# Side chains at the interface of a GRAM domain minibinder

The target is a GRAM domain-containing protein from Shewanella.

Target sequence: MYEIGLSDEVVKSTYATIQKGAFRADGKLWIADDQLHFSPFDKDLGYGPYHIPLADIKGVSKTWGKGAGVIPVTSNAIKVDLVDGKDLSFILASPKEWIKQLS

Starting binder sequence: SQEAAREARMKRRIRIFIKLQKKYGLSPEQAGRAIFRMLEREQAGLAEFQVFMYQYLNDPVIANIINSMIENYEGDDDLDEDEVAEILALAEQ

Modelled complex:
């Protein structure tokens, strides 16, 4: 009997920049296999990869990204709060859609 | 600082975006796609440029500001012409 659930289904993806204080790393953010994933392009920077079960996400809210508001273009970022009290912050283009998806 | 350098690079990408449309007649989609292809090769600045493109296409205040810059464009001698030529070649793919 063949079982389905082979899991390369990417629910949503975007380019994103993880931010921590003044530090930034560019990469990809995506949802698959009931997890939120972030993979930095340069893994030597030590800002990922992350693989966070969706069940570990307590909440997601809009926040500000630093360093991107040069012309009247403002950075948008999301803050992902984890059940253990930690958080991660990502600069990305469609924060309302990501908040809806992860809420 | 890293923040100042990231801002300077973003300003230059917007200036290239303006030049591609005014001097070379590219649509916003063509210019945006060509710059995205370059940024994918560099693996840098993709999210920030994506934010810019999203806001340009969806926020009429930002669109009016950028479109005014395109209309009033008179040249940009500080841009690297070899880089601009490479981005133009990406627009043709």
């Amino acid at each position: 009997m063949y079982e389905i659930g082979l899991s390369d289904e990417v629910v949503k993806s975007t380019y994103a920049t993880i931010q921590k204080g003044a530090f930034r790393a560019d990469g990809k953010l995506w949802i698959a296999d009931d997890q939120l994933h972030f993979s930095p392009f340069d893994k030597d920077l030590g800002y990922g990869p992350y693989h966070i079960p969706l069940a570990d996400i307590k909440g997601v809210s809009k926040t500000w990204g630093k360093g991107a508001g040069v012309i009247p273009v403002t950075s948008n970022a999301i803050k992902v709060d984890l059940v253990d009290g930690k958080d991660l912050s990502f600069i990305l283009a469609s924060p309302k859609e990501w908040i809806k998806q992860l809420s | 600082s890293q923040e100042a350098a990231r801002e300077a690079r973003m300003k230059r990408r917007i200036r290239i975006f303006i030049k591609l449309q005014k001097k070379y007649g590219l649509s916003p989609e063509q210019a945006g796609r060509a710059i995205f292809r370059m940024l994918e090769r560099e693996q840098a600045g993709l999210a920030e440029f994506q934010v810019f493109m999203y806001q340009y296409l969806n926020d009429p205040v930002i669109a009016n500001i950028i479109n005014s810059m395109i209309e009033n464009y008179e040249g940009d001698d500080d841009l690297d012409e070899d880089e601009v030529a490479e981005i133009l070649a990406l627009a043709e793919q």

All structures and binding effects here, however believable, are computed rather than measured.

## Helices 1 and 3

Binder Glu7, in helix 1, rests against target Val70. What does E7V do there?

Prediction: The mutant ranks about level with the parent, which stays. Valine only grazes target Val70, and binder Gln2 loses its hydrogen bond to the backbone of target Arg24. Glutamate's charge seems dispensable here.

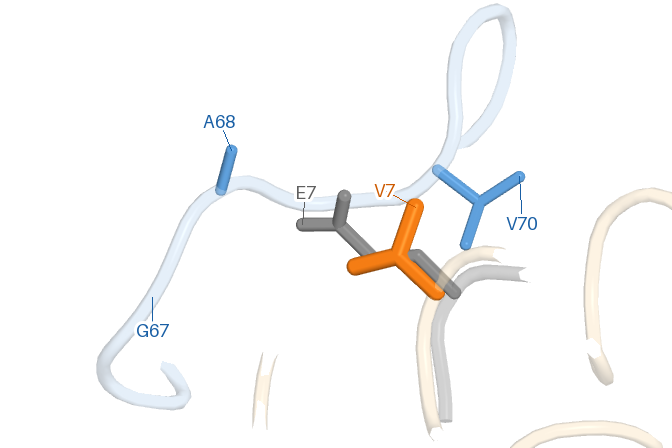
E7V, with the old side chain gray, the new one orange, and target Gly67, Ala68 and Val70 blue. Only one of the repeated predictions is pictured each time, with dashes for its possible hydrogen bonds; a bond that most other predictions lack is treated as absent in the text.

One turn along, binder Lys11 also touches target Val70. How does an aromatic ring fare, in K11F?

Prediction: A large predicted loss. The mutant cannot be placed reliably on the target, so there are no new contacts to read. The position may need flexibility or positive charge, both of which phenylalanine gives up.

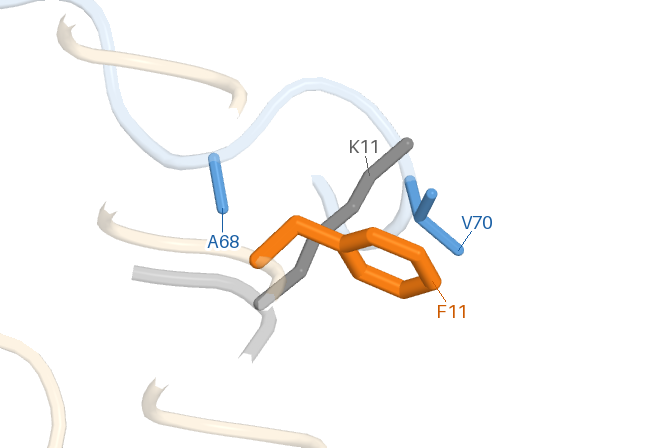
K11F near target Ala68 and Val70.

In helix 3, binder Ala47 sits against target Tyr15 and Ala16. What happens when A47G removes its methyl group?

Prediction: The mutant ranks far lower, with no dependable model of the complex. Glycine probably leaves a gap against the target strand and may also loosen the helix.

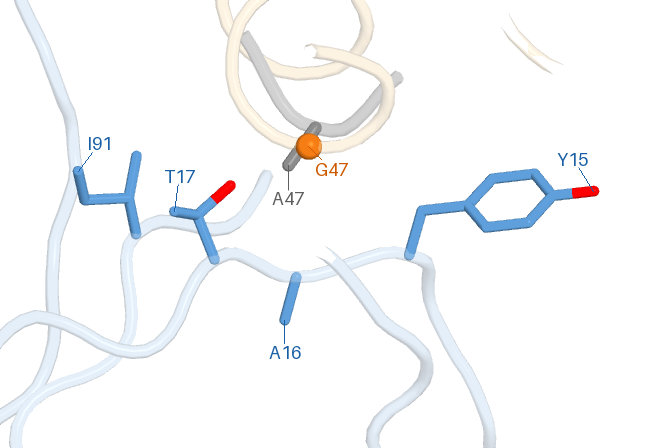
A47G with target Tyr15, Ala16, Thr17 and Ile91.

Back at binder Glu7, what if E7Y offers target Val70 a broad ring?

Prediction: This mutant is predicted to bind worse. Tyrosine still lies against target Val70, so the contacts do not explain the loss.

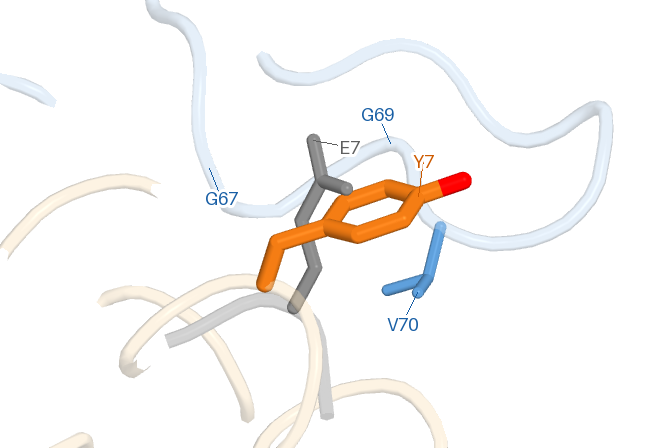
E7Y beside target Gly67, Gly69 and Val70.

## Around the target's Asp26 and Tyr15

Binder Gly45, in the loop before helix 3, hydrogen-bonds through its backbone to target Asp26. What follows when G45Y adds a side chain?

Prediction: The modelled interface improves, and this mutant becomes the parent. Tyr45 keeps the backbone bond, while binder Gln50 gains contact with target Tyr15. The benefit may be indirect, perhaps from a less flexible loop positioning helix 3.

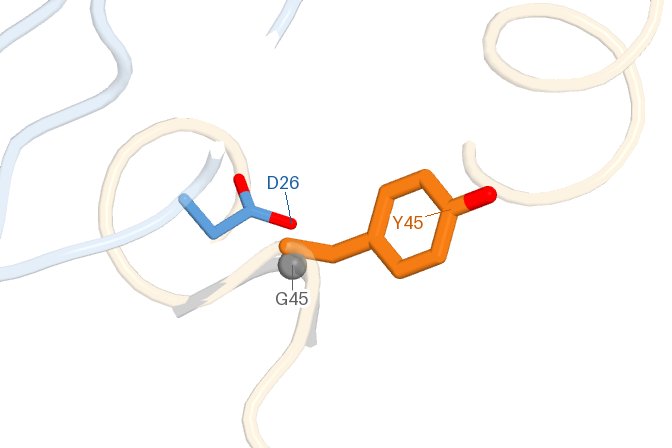
G45Y next to target Asp26.

Binder Arg6, in helix 1, lies against target Arg24 and forms a salt bridge with target Asp26. How does R6H compare?

Prediction: It ranks far lower, and no credible bound arrangement emerges. Histidine is shorter and mostly neutral, so it probably cannot maintain the salt bridge.

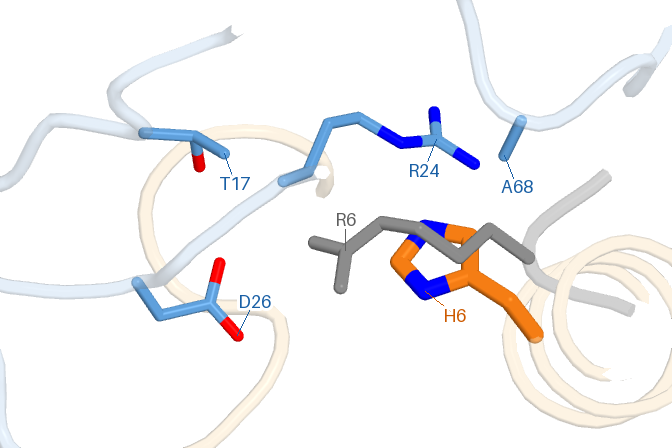
R6H with target Thr17, Arg24, Asp26 and Ala68.

What if A47T enlarges the binder alanine that faces target Tyr15 and Ala16?

Prediction: The predicted loss is large, and the binder's placement is uncertain. Threonine's branched, polar side chain may crowd the strand. Taken with glycine, this suggests a space sized for a methyl group.

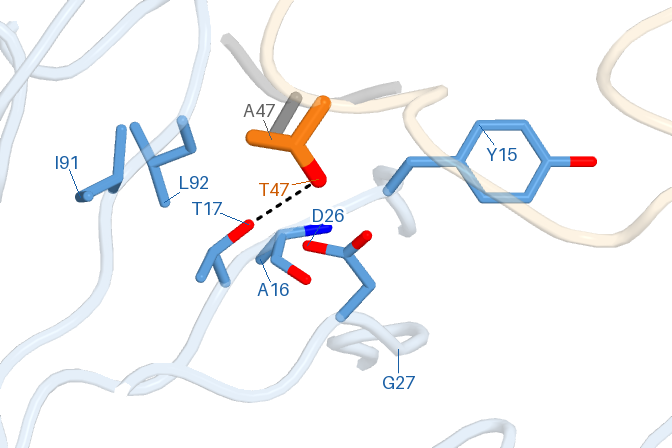
A47T among target Tyr15, Ala16, Thr17 and Ile91.

R6N puts a neutral amide where binder Arg6 meets target Arg24 and Asp26. What is the effect?

Prediction: The mutant is predicted to bind far worse, and its contacts cannot be assigned with confidence. Asparagine can donate hydrogen bonds, but the site appears to need arginine's reach or charge.

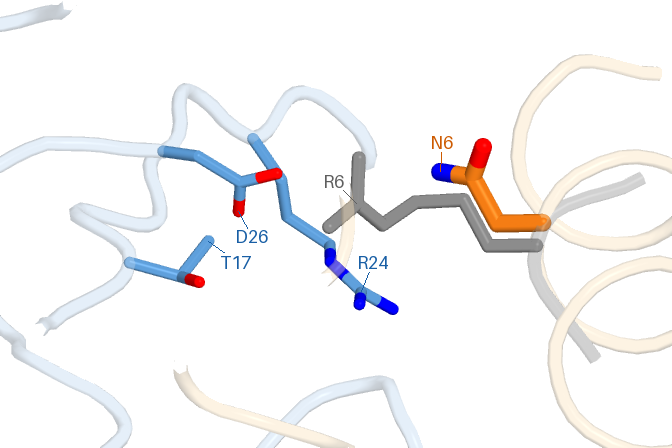
R6N near target Thr17, Arg24 and Asp26.

## Along the target loop from Gly67 to Pro72

Binder Ile65, in helix 4, leans on target Pro72. What does the bulkier I65W do?

Prediction: The ranking hardly moves, and the parent keeps isoleucine. Tryptophan touches target Ile71 instead, apparently trading one hydrophobic contact for another of similar worth.

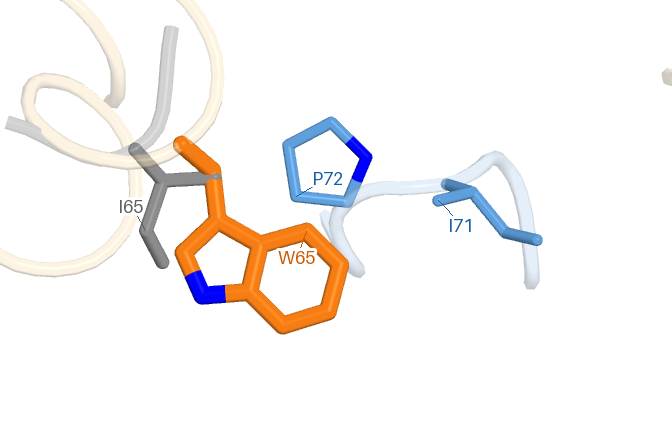
I65W beside target Ile71 and Pro72.

K11R keeps the positive charge of binder Lys11, the neighbour of target Val70. Where does it rank?

Prediction: About level, so the parent is unchanged. Arginine touches target Gly69 and Val70, and binder Met69 also reaches that valine, while binder Val51 loses target Ala93. Unlike phenylalanine, either long, cationic side chain seems to suit the position.

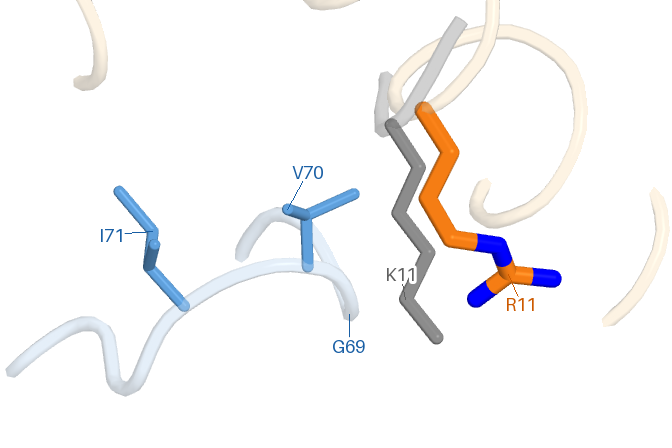
K11R with target Gly69, Val70 and Ile71.

What happens when R6L replaces binder Arg6, the partner of target Arg24 and Asp26, with a hydrocarbon side chain?

Prediction: The modelled interface deteriorates sharply. Leucine contacts target Gly67, and the salt bridge is gone. Binder Glu48 gains a hydrogen bond to target Thr17 and binder Tyr54 meets target Ala93, without compensating. Like histidine and asparagine, leucine lacks the long, charged side chain that probably anchors helix 1.

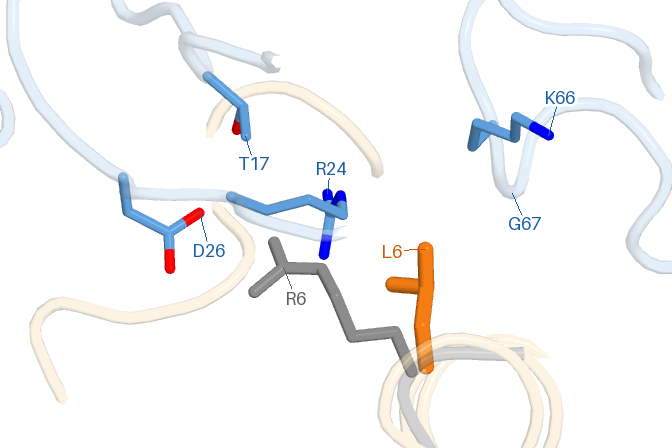
R6L with target Arg24, Asp26, Lys66 and Gly67.

And E7L, which puts leucine where binder Glu7 adjoins target Val70?

Prediction: The mutant ranks lower. Leucine settles against target Gly67. Binder Glu48 gains target Ile91, but binder Lys11 leaves target Val70 and binder Glu40 loses its hydrogen bond to target Tyr15. Bulky hydrophobic groups here, leucine or tyrosine, may disturb the fit in a way that the smaller valine does not.

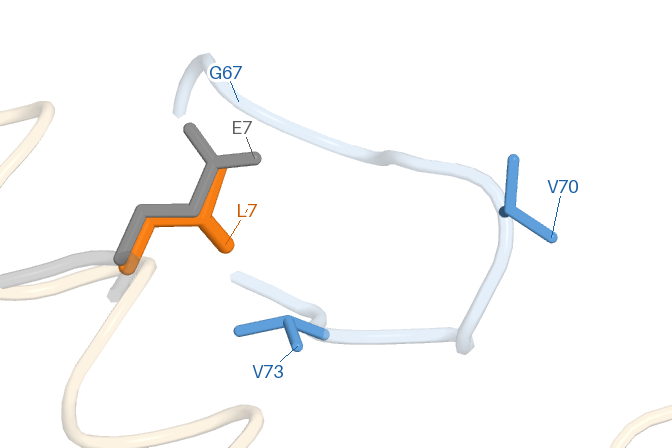
E7L near target Gly67, Val70 and Val73.

## Helix 3 and the loop before it

Binder Tyr54, in helix 3, only brushes target Ala93. What comes of exchanging its ring for a carboxylate, in Y54E?

Prediction: A predicted gain, and Y54E joins G45Y in the parent. Glutamate lies against target Ala93 and Ser94, hydrogen-bonding to both the backbone and the side chain of the serine. A carboxylate is a good acceptor for amide and hydroxyl groups, which likely explains the gain. Binder Met10 also picks up target Val70.

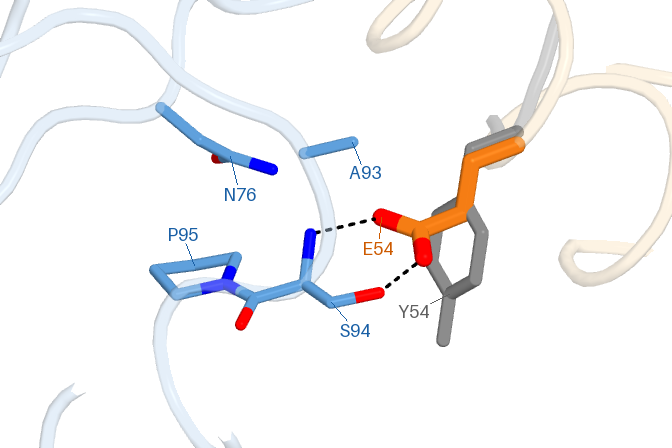
Y54E with target Asn76, Ala93, Ser94 and Pro95.

Binder Leu46, at the start of helix 3, nestles against target Tyr15 and Phe41. How does L46R fare beside these rings?

Prediction: It is predicted to bind far worse, with no trustworthy geometry to inspect. Although arginine can stack on aromatic rings, burying its charge here is probably costly.

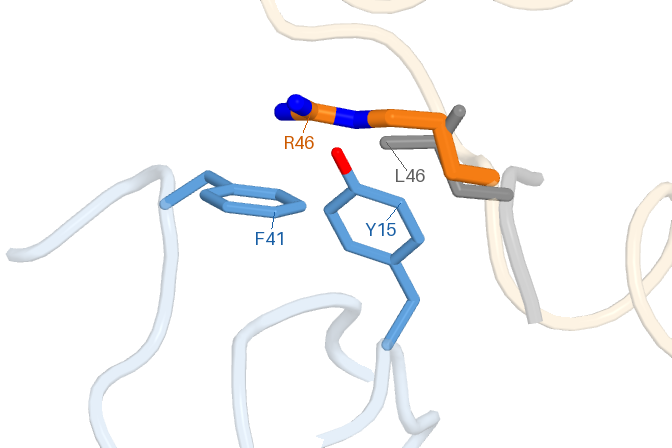
L46R beside target Tyr15 and Phe41.

What about L46P, which keeps the binder nonpolar where leucine meets target Tyr15 and Phe41?

Prediction: The mutant ranks far lower. Proline loses both rings and merely skims target Asp26. Binder Met10, Phe52 and Ile62 also part from target Val70, Val73 and Pro72, respectively. Proline may be too short, or its constrained backbone may shift the binder.

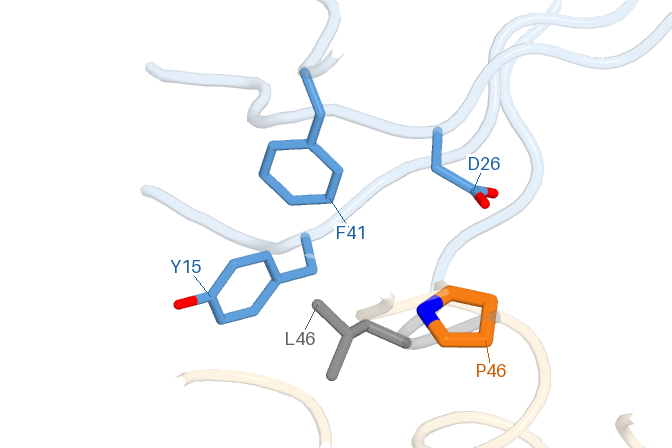
L46P with target Tyr15, Asp26 and Phe41.

In the preceding loop, binder Gln43 also contacts target Phe41. What does removing its side chain with Q43G do?

Prediction: The modelled interface deteriorates. Glycine makes only glancing contact with target Asp26 and Phe41. Binder Met10 loses target Val70, though binder Gln2 gains target Phe23. The glutamine probably helps cover target Phe41, and glycine may also slacken the loop.

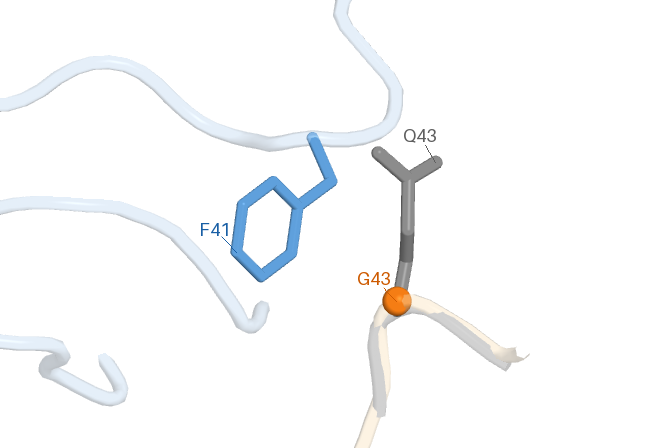
Q43G next to target Phe41.

## Beside the target's Val70 and Val73

In the current parent, binder Glu7 lightly touches target Gly67, Gly69 and Val70. What if E7A shortens it?

Prediction: Essentially no change, and glutamate stays. Alanine retains a faint contact with target Val70. As with valine, a small side chain seems to be accommodated without adding anything.

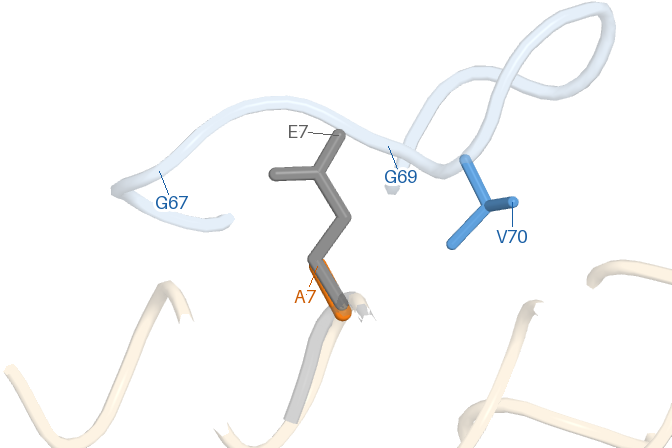
E7A near target Gly67, Gly69 and Val70.

Binder Gln55, in helix 3, rests on target Val73 and hydrogen-bonds to the backbone of target Thr74. How does Q55Y compare?

Prediction: The mutant ranks alongside the parent and is not carried forward. Tyrosine preserves those interactions and adds contact and a hydrogen bond with target Asn76, while binder Ala47 gains target Tyr15. However, binder Ile65 and Ile66 lose target Pro72, which may cancel the benefit.

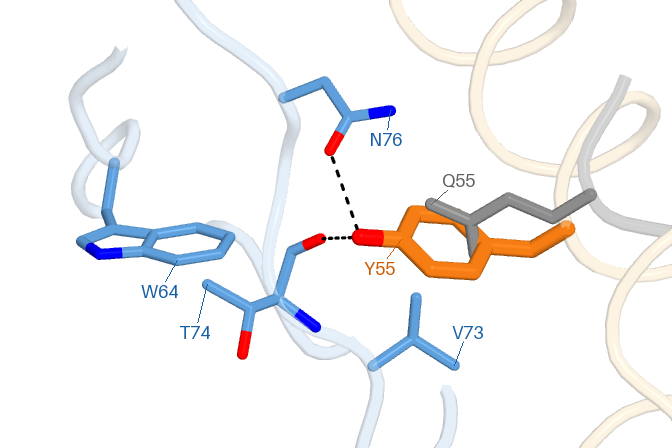
Q55Y with target Trp64, Val73, Thr74 and Asn76.

## The whole interface

The highest-ranked design carries G45Y and Y54E. It is predicted to bind far better than the start, and its interface is modelled with confidence.

Final binder sequence: SQEAAREARMKRRIRIFIKLQKKYGLSPEQAGRAIFRMLEREQAYLAEFQVFMEQYLNDPVIANIINSMIENYEGDDDLDEDEVAEILALAEQ

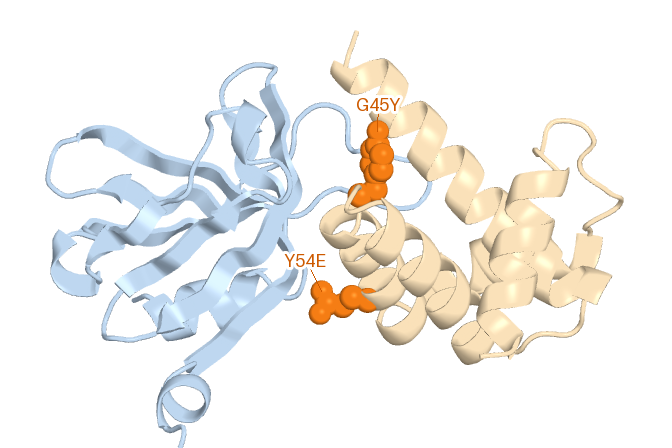
The final complex, with the target pale blue, the binder pale orange, and the side chains changed by G45Y and Y54E as orange spheres.

What, then, does this target want from a binder? The predictions favor arginine at binder position 6 to reach target Asp26, leucine at 46 against target Tyr15 and Phe41, and alanine at 47 against target Ala16. Every substitution tried at these positions brings a large predicted loss.

Around that core, they favor glutamate at binder position 54 to hydrogen-bond with target Ser94, tyrosine over glycine at 45, glutamine over glycine at 43, and lysine or arginine at 11. Binder positions 55 and 65 accept the larger aromatics tried, without predicted benefit.

The changes to avoid, by these predictions, are shorter, neutral residues at 6, arginine or proline at 46, a change of size at 47, phenylalanine at 11, and leucine or tyrosine at 7.